Student: The target is the PARCEL domain protein from Mycoplasma leachii: MFSKTKLFNGDITKWNISNVTSMRQMFQGAKGFKRSLSSWKPIKVTHAKDFRKDAESNIPKENLPKFSEEILKTL

The starting nanobody, numbered sequentially, is: QVQLVESGGGLVQAGGSLRLSCAASGSSYSPNAMGWYRQAPGKQRDFLAVIFRGGFTLYADSVKGRFTISRDNAKNTAYLQMNSLKVEDTAVYYCAAVTFSYSFQEYWGQGTQVTVSS

Predicted structure:
């Protein structure tokens, strides 16, 4: 069964996130998430609090979306 | 260990609306993502919509504008509001949930039948 690929619709790093305004809690508690999201350039995101809450060591800074400095301070 | 139970399916006339619910149990946290898929007889399971804990959503082009996914994190429940239903929307609708707590895990419901008559 290929259900994993259908839930994520393929590689999530290739999703079009250019119009997303909030990424709050998106990967909260995601200690098993191991992909890099550094290809995401979330130019319209204004709210990302708790994006990686309880998973900070599993999603290090180099694997985060390219958030602005202001958003990075709010994580 | 997450169990998903779909409800709200049934028979509806074309142009009508239905709201599906998917309740998740067996976890102390809301799943990181919940989504809906459907499968018509003899066809592959097709992605419809996904919603993440914080409200981020994506939709398949075939249902964008007609279907709306939402979730209630306190109830660990996702909803699919289906408007302007067409005969080709007839399928078994499956809820799915994803957690990343220790490893990637994906869970599926048993499905609920939606039948759209002309």

All structures and effects here come from computation, not from experiment. What does N32D/S101T/F104L do in the first round?

Tutor: The modelled interface is essentially unchanged by the score, so we keep the starting design. The pose shifts: D32 lacks N32's hydrogen bond to the target's Q28 backbone, and L104 trades target F8 for R35. New backbone bonds to target F8 and F33 may offset the losses.

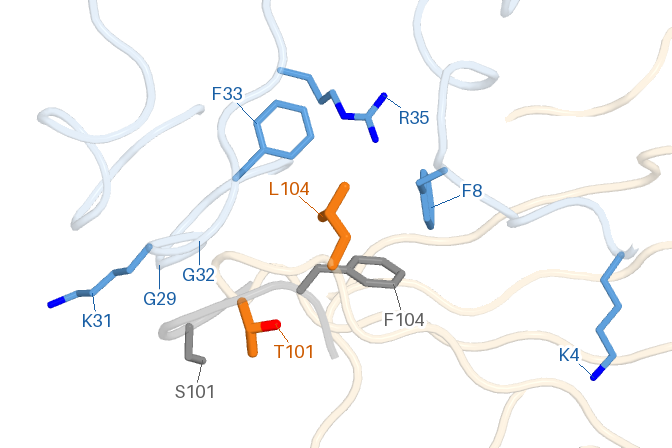
F104L and S101T near target F8, G32 and R35, with old side chains gray, new ones orange and target residues blue. Only one of the repeated predictions is pictured each time, with dashes for its possible hydrogen bonds; the description keeps to bonds found in a majority of the models.

Student: What about F56L/S103V?

Tutor: It comes out behind in the prediction, with no reliable placement. In CDR2, F56 covers a hydrophobic target patch of W15, I17, V20 and M26. Leucine may cover it less well, but S103V could also contribute.

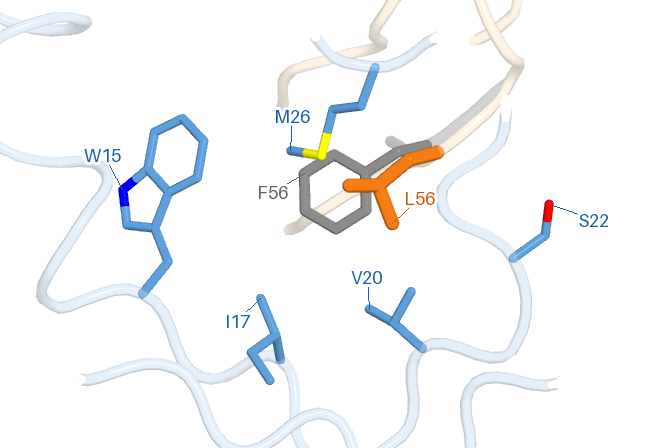
F56L beside target W15, I17, V20 and M26.

Student: And F52P/Y102F/E106D?

Tutor: This is computed to be unfavorable, and again the pose is uncertain. F52 lies against target F8, W15, M26 and F27, whereas the other two positions only graze the target. Proline removes that ring and constrains the backbone, making it the likeliest cause.

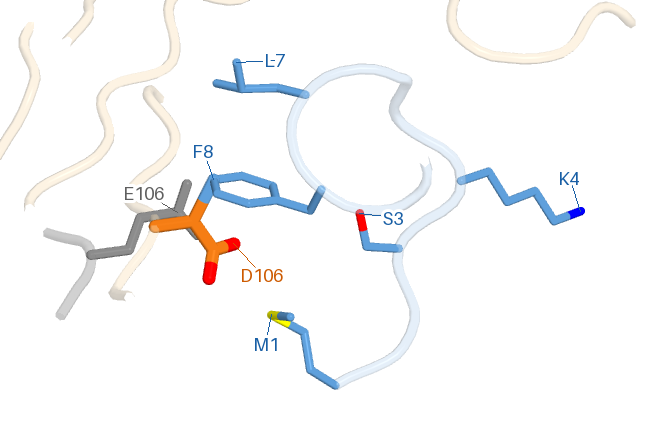
E106D near target K4, L7 and F8.

Student: How does R53L/S101R/F104L fare?

Tutor: The modelled interface improves, making this the best design so far. R53's hydrogen bond to the target's Q28 backbone gives way to leucine resting against Q25. In CDR3, R101 stays peripheral and L104 leaves target F8. These contacts don't clearly explain the gain.

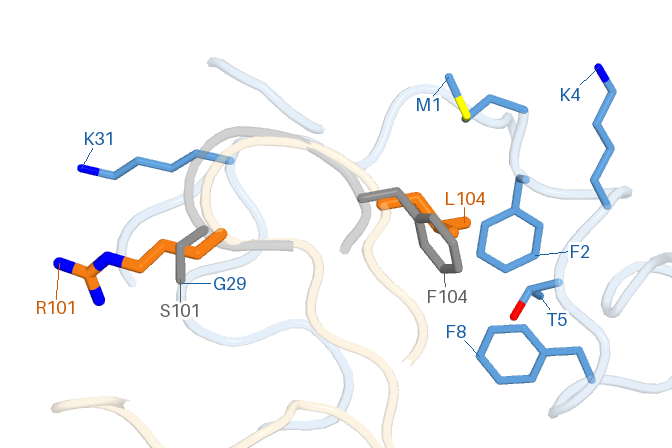
F104L and S101R near target F8, G29 and K31.

Student: With those carried forward, what about A33Q/V50T/A96M?

Tutor: That is inferior by the score. Q33 still meets target F8, but T50 lets go of target L7, M96 moves from L7 to F8, and the binder's V98 loses L7 too. Polar side chains may suit this greasy surface poorly.

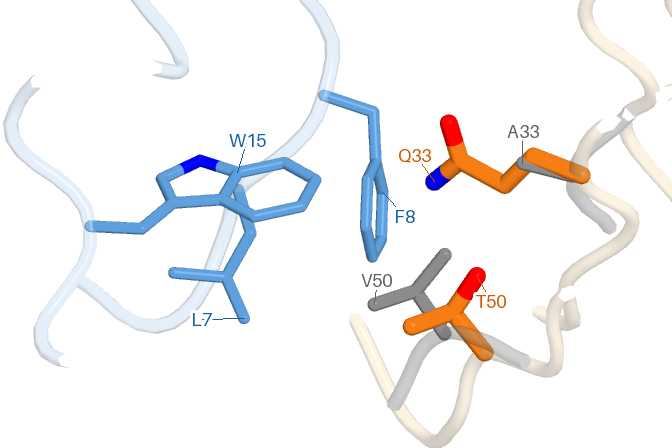
A33Q and V50T by target L7, F8 and W15.

Student: What happens with F52I/L58V/F100V?

Tutor: The modelled interface deteriorates sharply, leaving no trustworthy pose. All three side chains shrink. F52 and L58 normally meet target W15, while F100 in CDR3 lies among target F8, F27, A30 and F33. Hydrophobicity without enough reach appears insufficient.

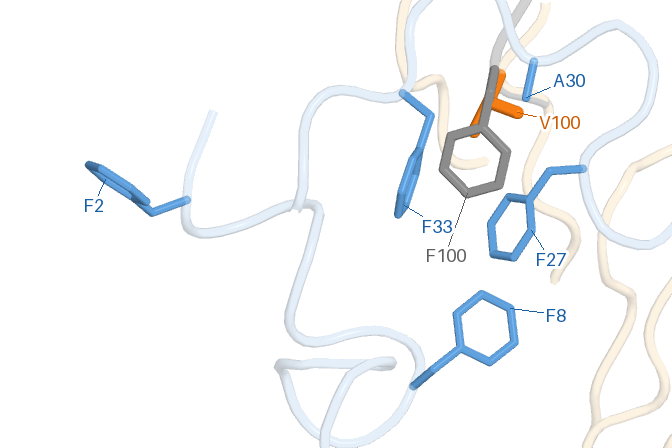
F100V amid target F8, F27, A30 and F33.

Student: And V50W/F100T?

Tutor: It comes out behind. W50 keeps target L7 and adds W15, but T100 loses target F8, F27 and F33, along with the backbone bond to G32. It retains only A30 and the bond to K31, suggesting that this site needs a large ring.

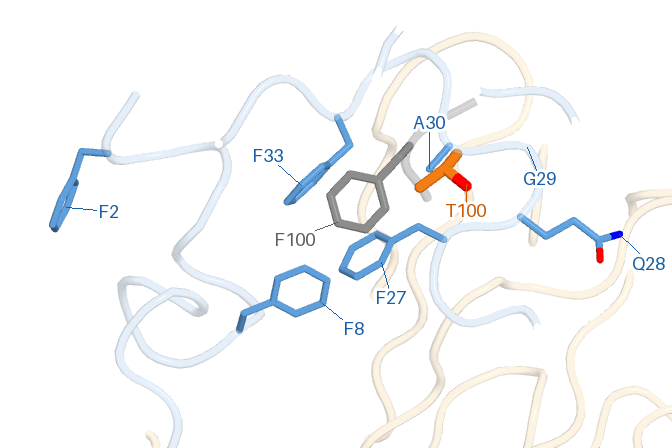
F100T near target F27, A30 and F33.

Student: What does F100W/E106S do?

Tutor: It is far superior by the score and becomes the best design so far. W100 keeps target F27, A30, F33 and both backbone bonds, adding contact with L7 and G32. Target F8 leaves it and meets the binder's Y37, F47 and V50. S106 exchanges hydrogen bonds to target T5 and L7 for contact with F2. The larger ring plausibly fills its site better, though neither mutation is tested alone.

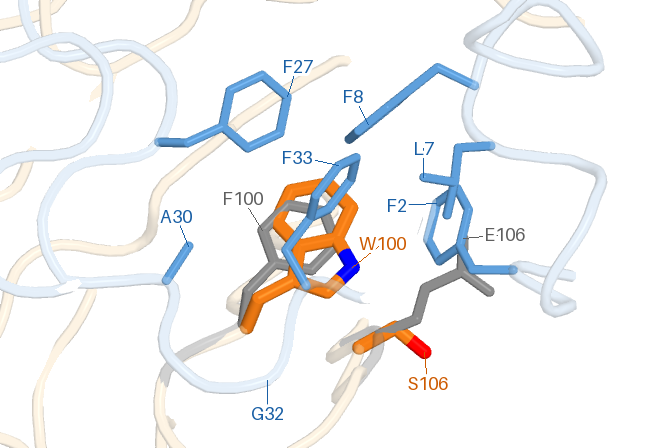
F100W and E106S with target F2, L7, F27 and F33.

Student: Building on that, F56A/S106I?

Tutor: The prediction puts it far behind. A56 merely brushes the patch that phenylalanine covered, and I106 meets target T5 instead of F2. The pose shifts, and the binder's A33 and F47 lose target F8. Either mutation could be responsible.

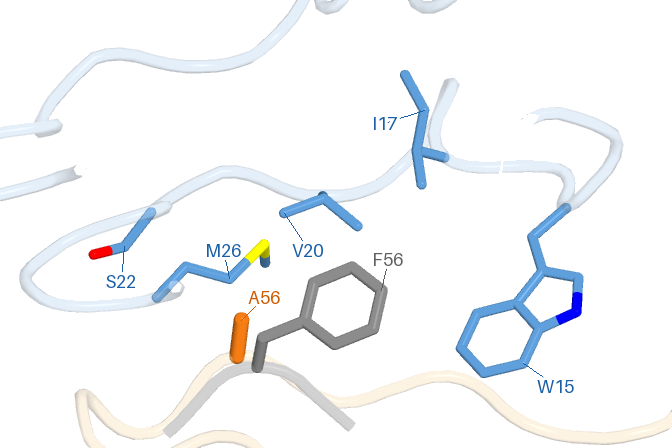
F56A facing target W15, I17, V20 and M26.

Student: How about P31F/A33I/S106I?

Tutor: The modelled interface deteriorates. In CDR1, position 31 has no steady contact before or after, and I33 gives up target F8, just skimming W15. I106 now touches F8, while the binder's Y37 loses its bond to that residue's backbone and F47 loses F8 and N9. Isoleucine at 106 may disturb how F8 sits.

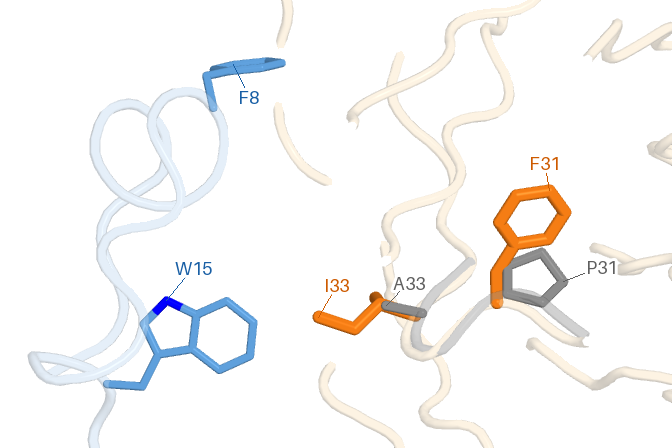
A33I and P31F with target F8 and W15.

Student: And G35V/F56D/S106Y?

Tutor: That is computed to be strongly unfavorable. V35 reaches target W15 and Y106 reaches G10 and I12, but the pose shifts and the binder's N32 loses its bond to target Q28. Of the old hydrophobic patch, D56 retains only V20, and a charge there is probably costly.

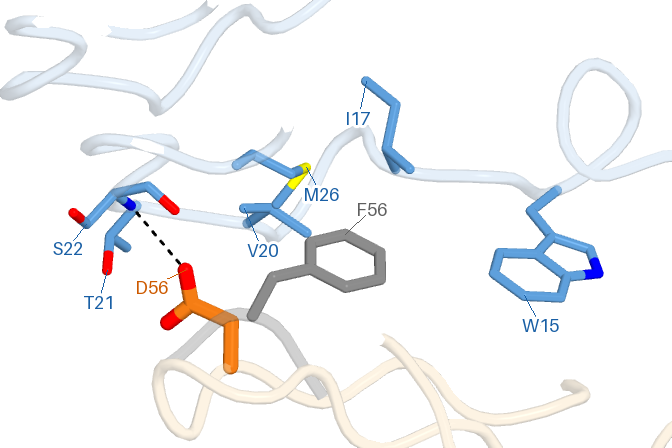
F56D near target W15, I17, V20 and M26.

Student: What comes of G54Y/F56M/V98I?

Tutor: It is markedly inferior by the score. Y54 leans on target Q25 and Q28 but loses glycine's backbone bond to R24. M56 drops target W15 and I17, and I98 drops F2. The pose shifts and the N32 bond breaks again. Glycine may permit a loop shape that tyrosine cannot.

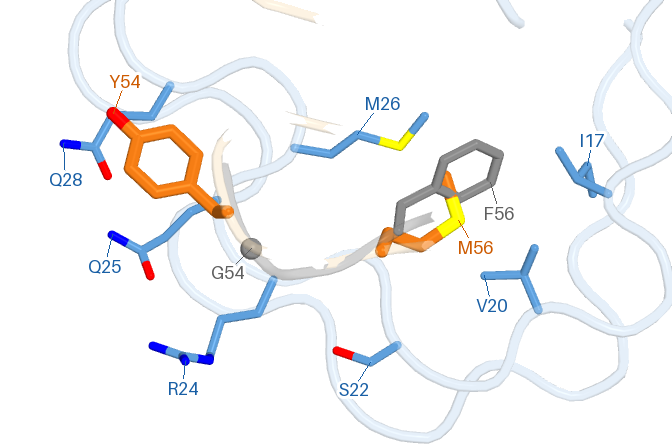
F56M and G54Y by target V20, R24, Q25 and M26.

Student: What about A33P/L53D/L58K?

Tutor: It comes out well behind. P33, D53 and K58 still touch target F8, Q25 and W15 respectively, but K58 loses N9, and the binder's G54 loses its bond to target R24. Replacing two leucines with charged residues may make those contacts costlier, since charges prefer water.

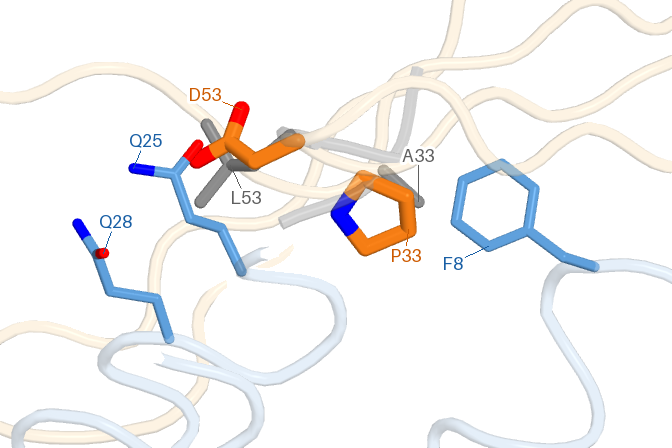
L53D and A33P with target F8, Q25 and Q28.

Student: And N32S/R101E/Y102Q?

Tutor: The modelled interface deteriorates greatly, and no dependable pose emerges. Serine may be too short to make N32's bond to the target's Q28 backbone. R101 and Y102 only skim the target around G32, though the charge reversal at 101 could also matter.

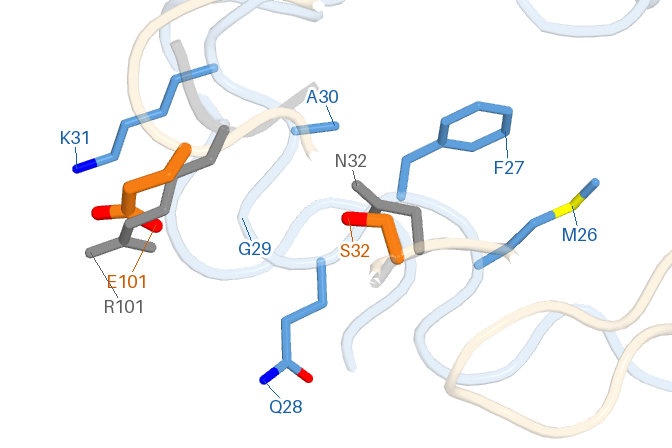
N32S and R101E near target Q28, G29 and K31.

Student: How does V98Y/Y102G/S106I turn out?

Tutor: Strongly unfavorable in the prediction. G102 gains a backbone bond to target G32, but Y98 and I106 both lose target F2. The pose shifts, and the binder's Y37 and F47 lose F8, perhaps because of the added bulk nearby.

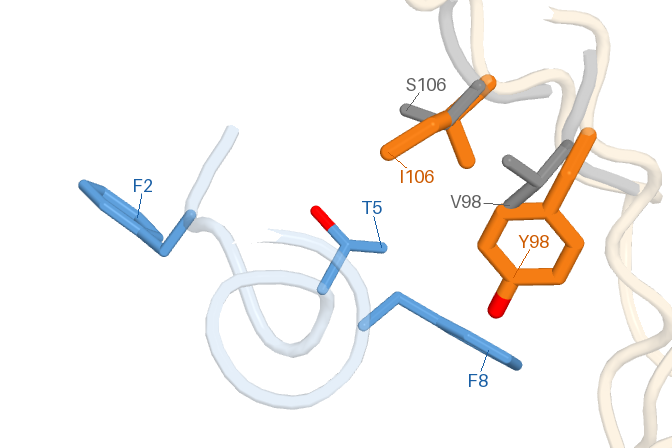
V98Y and S106I with target F2, T5 and F8.

Student: What about just A33I/S106I?

Tutor: It is far inferior by the score. I33 hardly reaches target F8, I106 moves onto it, and the Y37 bond and F47 contact with F8 disappear. The same pair fares less badly with P31F, so F31 seems helpful, for reasons the contacts don't show.

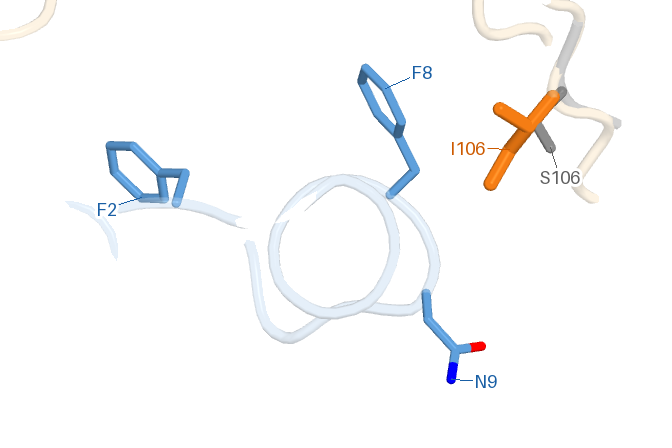
S106I near target F2, F8 and N9.

Student: And P31F/A33I/F56A?

Tutor: This comes out ahead and is now the best design so far. In a shifted pose, I33 touches both target F8 and W15, and the binder's V50 gains W15. F31 makes no steady contact and A56 very little, so F56's ring is dispensable here. The Y37 bond and F47 contact with F8 vanish again, so those losses alone cannot explain the earlier setbacks. Both other rounds with A33I also carry S106I, which points to I106 as a liability.

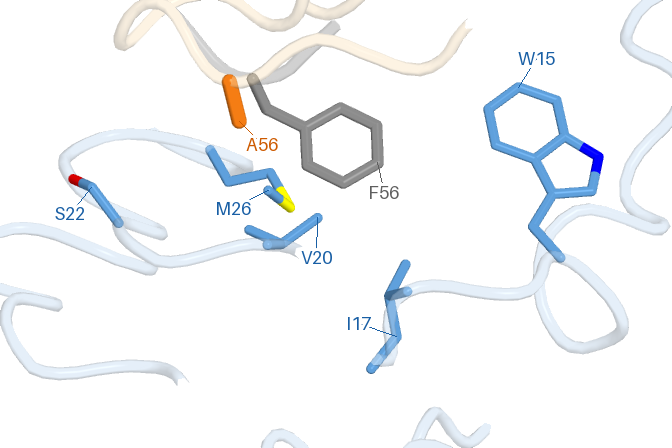
F56A opposite target W15, V20, S22 and M26.

Student: From there, what does N32A/A56L/A96K do?

Tutor: The modelled interface deteriorates heavily. L56 makes firmer contact with target V20 and M26, but A32 cannot keep the bond to target Q28, and K96 brings a charge against F8. The pose shifts, and W100 loses its packing against target G32. The missing bond and the charge are both plausible causes.

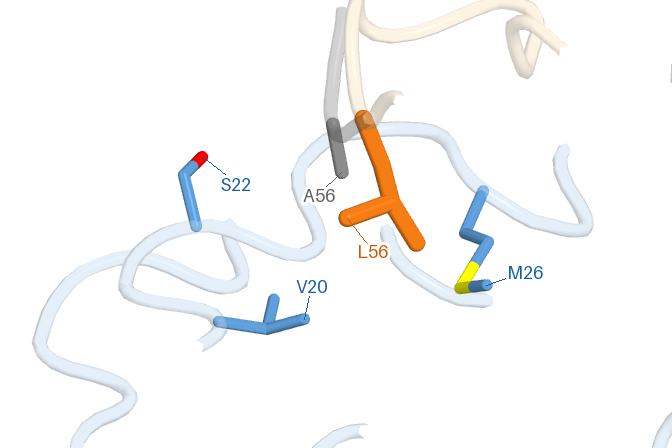
A56L beside target V20, S22 and M26.

Student: Which design is best overall, and what does this target want?

Tutor: The best carries P31F/A33I/R53L/F56A/F100W/S101R/F104L/E106S and is far ahead of the start, with a confidently predicted interface: QVQLVESGGGLVQAGGSLRLSCAASGSSYSFNIMGWYRQAPGKQRDFLAVIFLGGATLYADSVKGRFTISRDNAKNTAYLQMNSLKVEDTAVYYCAAVTWRYSLQSYWGQGTQVTVSS

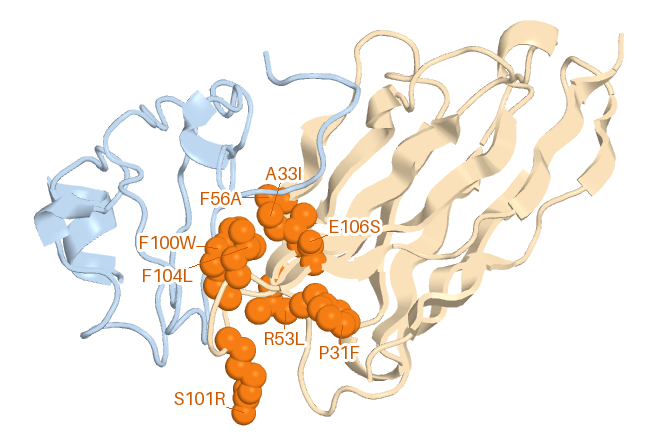
The final complex, target pale blue and binder pale orange, with side chains that differ from the start as orange spheres.

Tutor: The predictions favor a large aromatic at binder position 100, with tryptophan lying against target I12, F27, A30 and F33 and its backbone bonded to K31 and G32. They favor hydrophobic cover for target F8 and W15, shared among the binder's I33, Y37, V50, F52, L58 and V98. They also favor keeping N32 for its bond to target Q28, leucine at 53 and a small serine at 106. Position 56 depends on context and can be alanine.

They disfavor shrinking 52 or 100, adding bulk at 106, and placing charges against the hydrophobic surface at 56, 58 or 96. Since the mutations come in groups, each of these preferences remains an inference.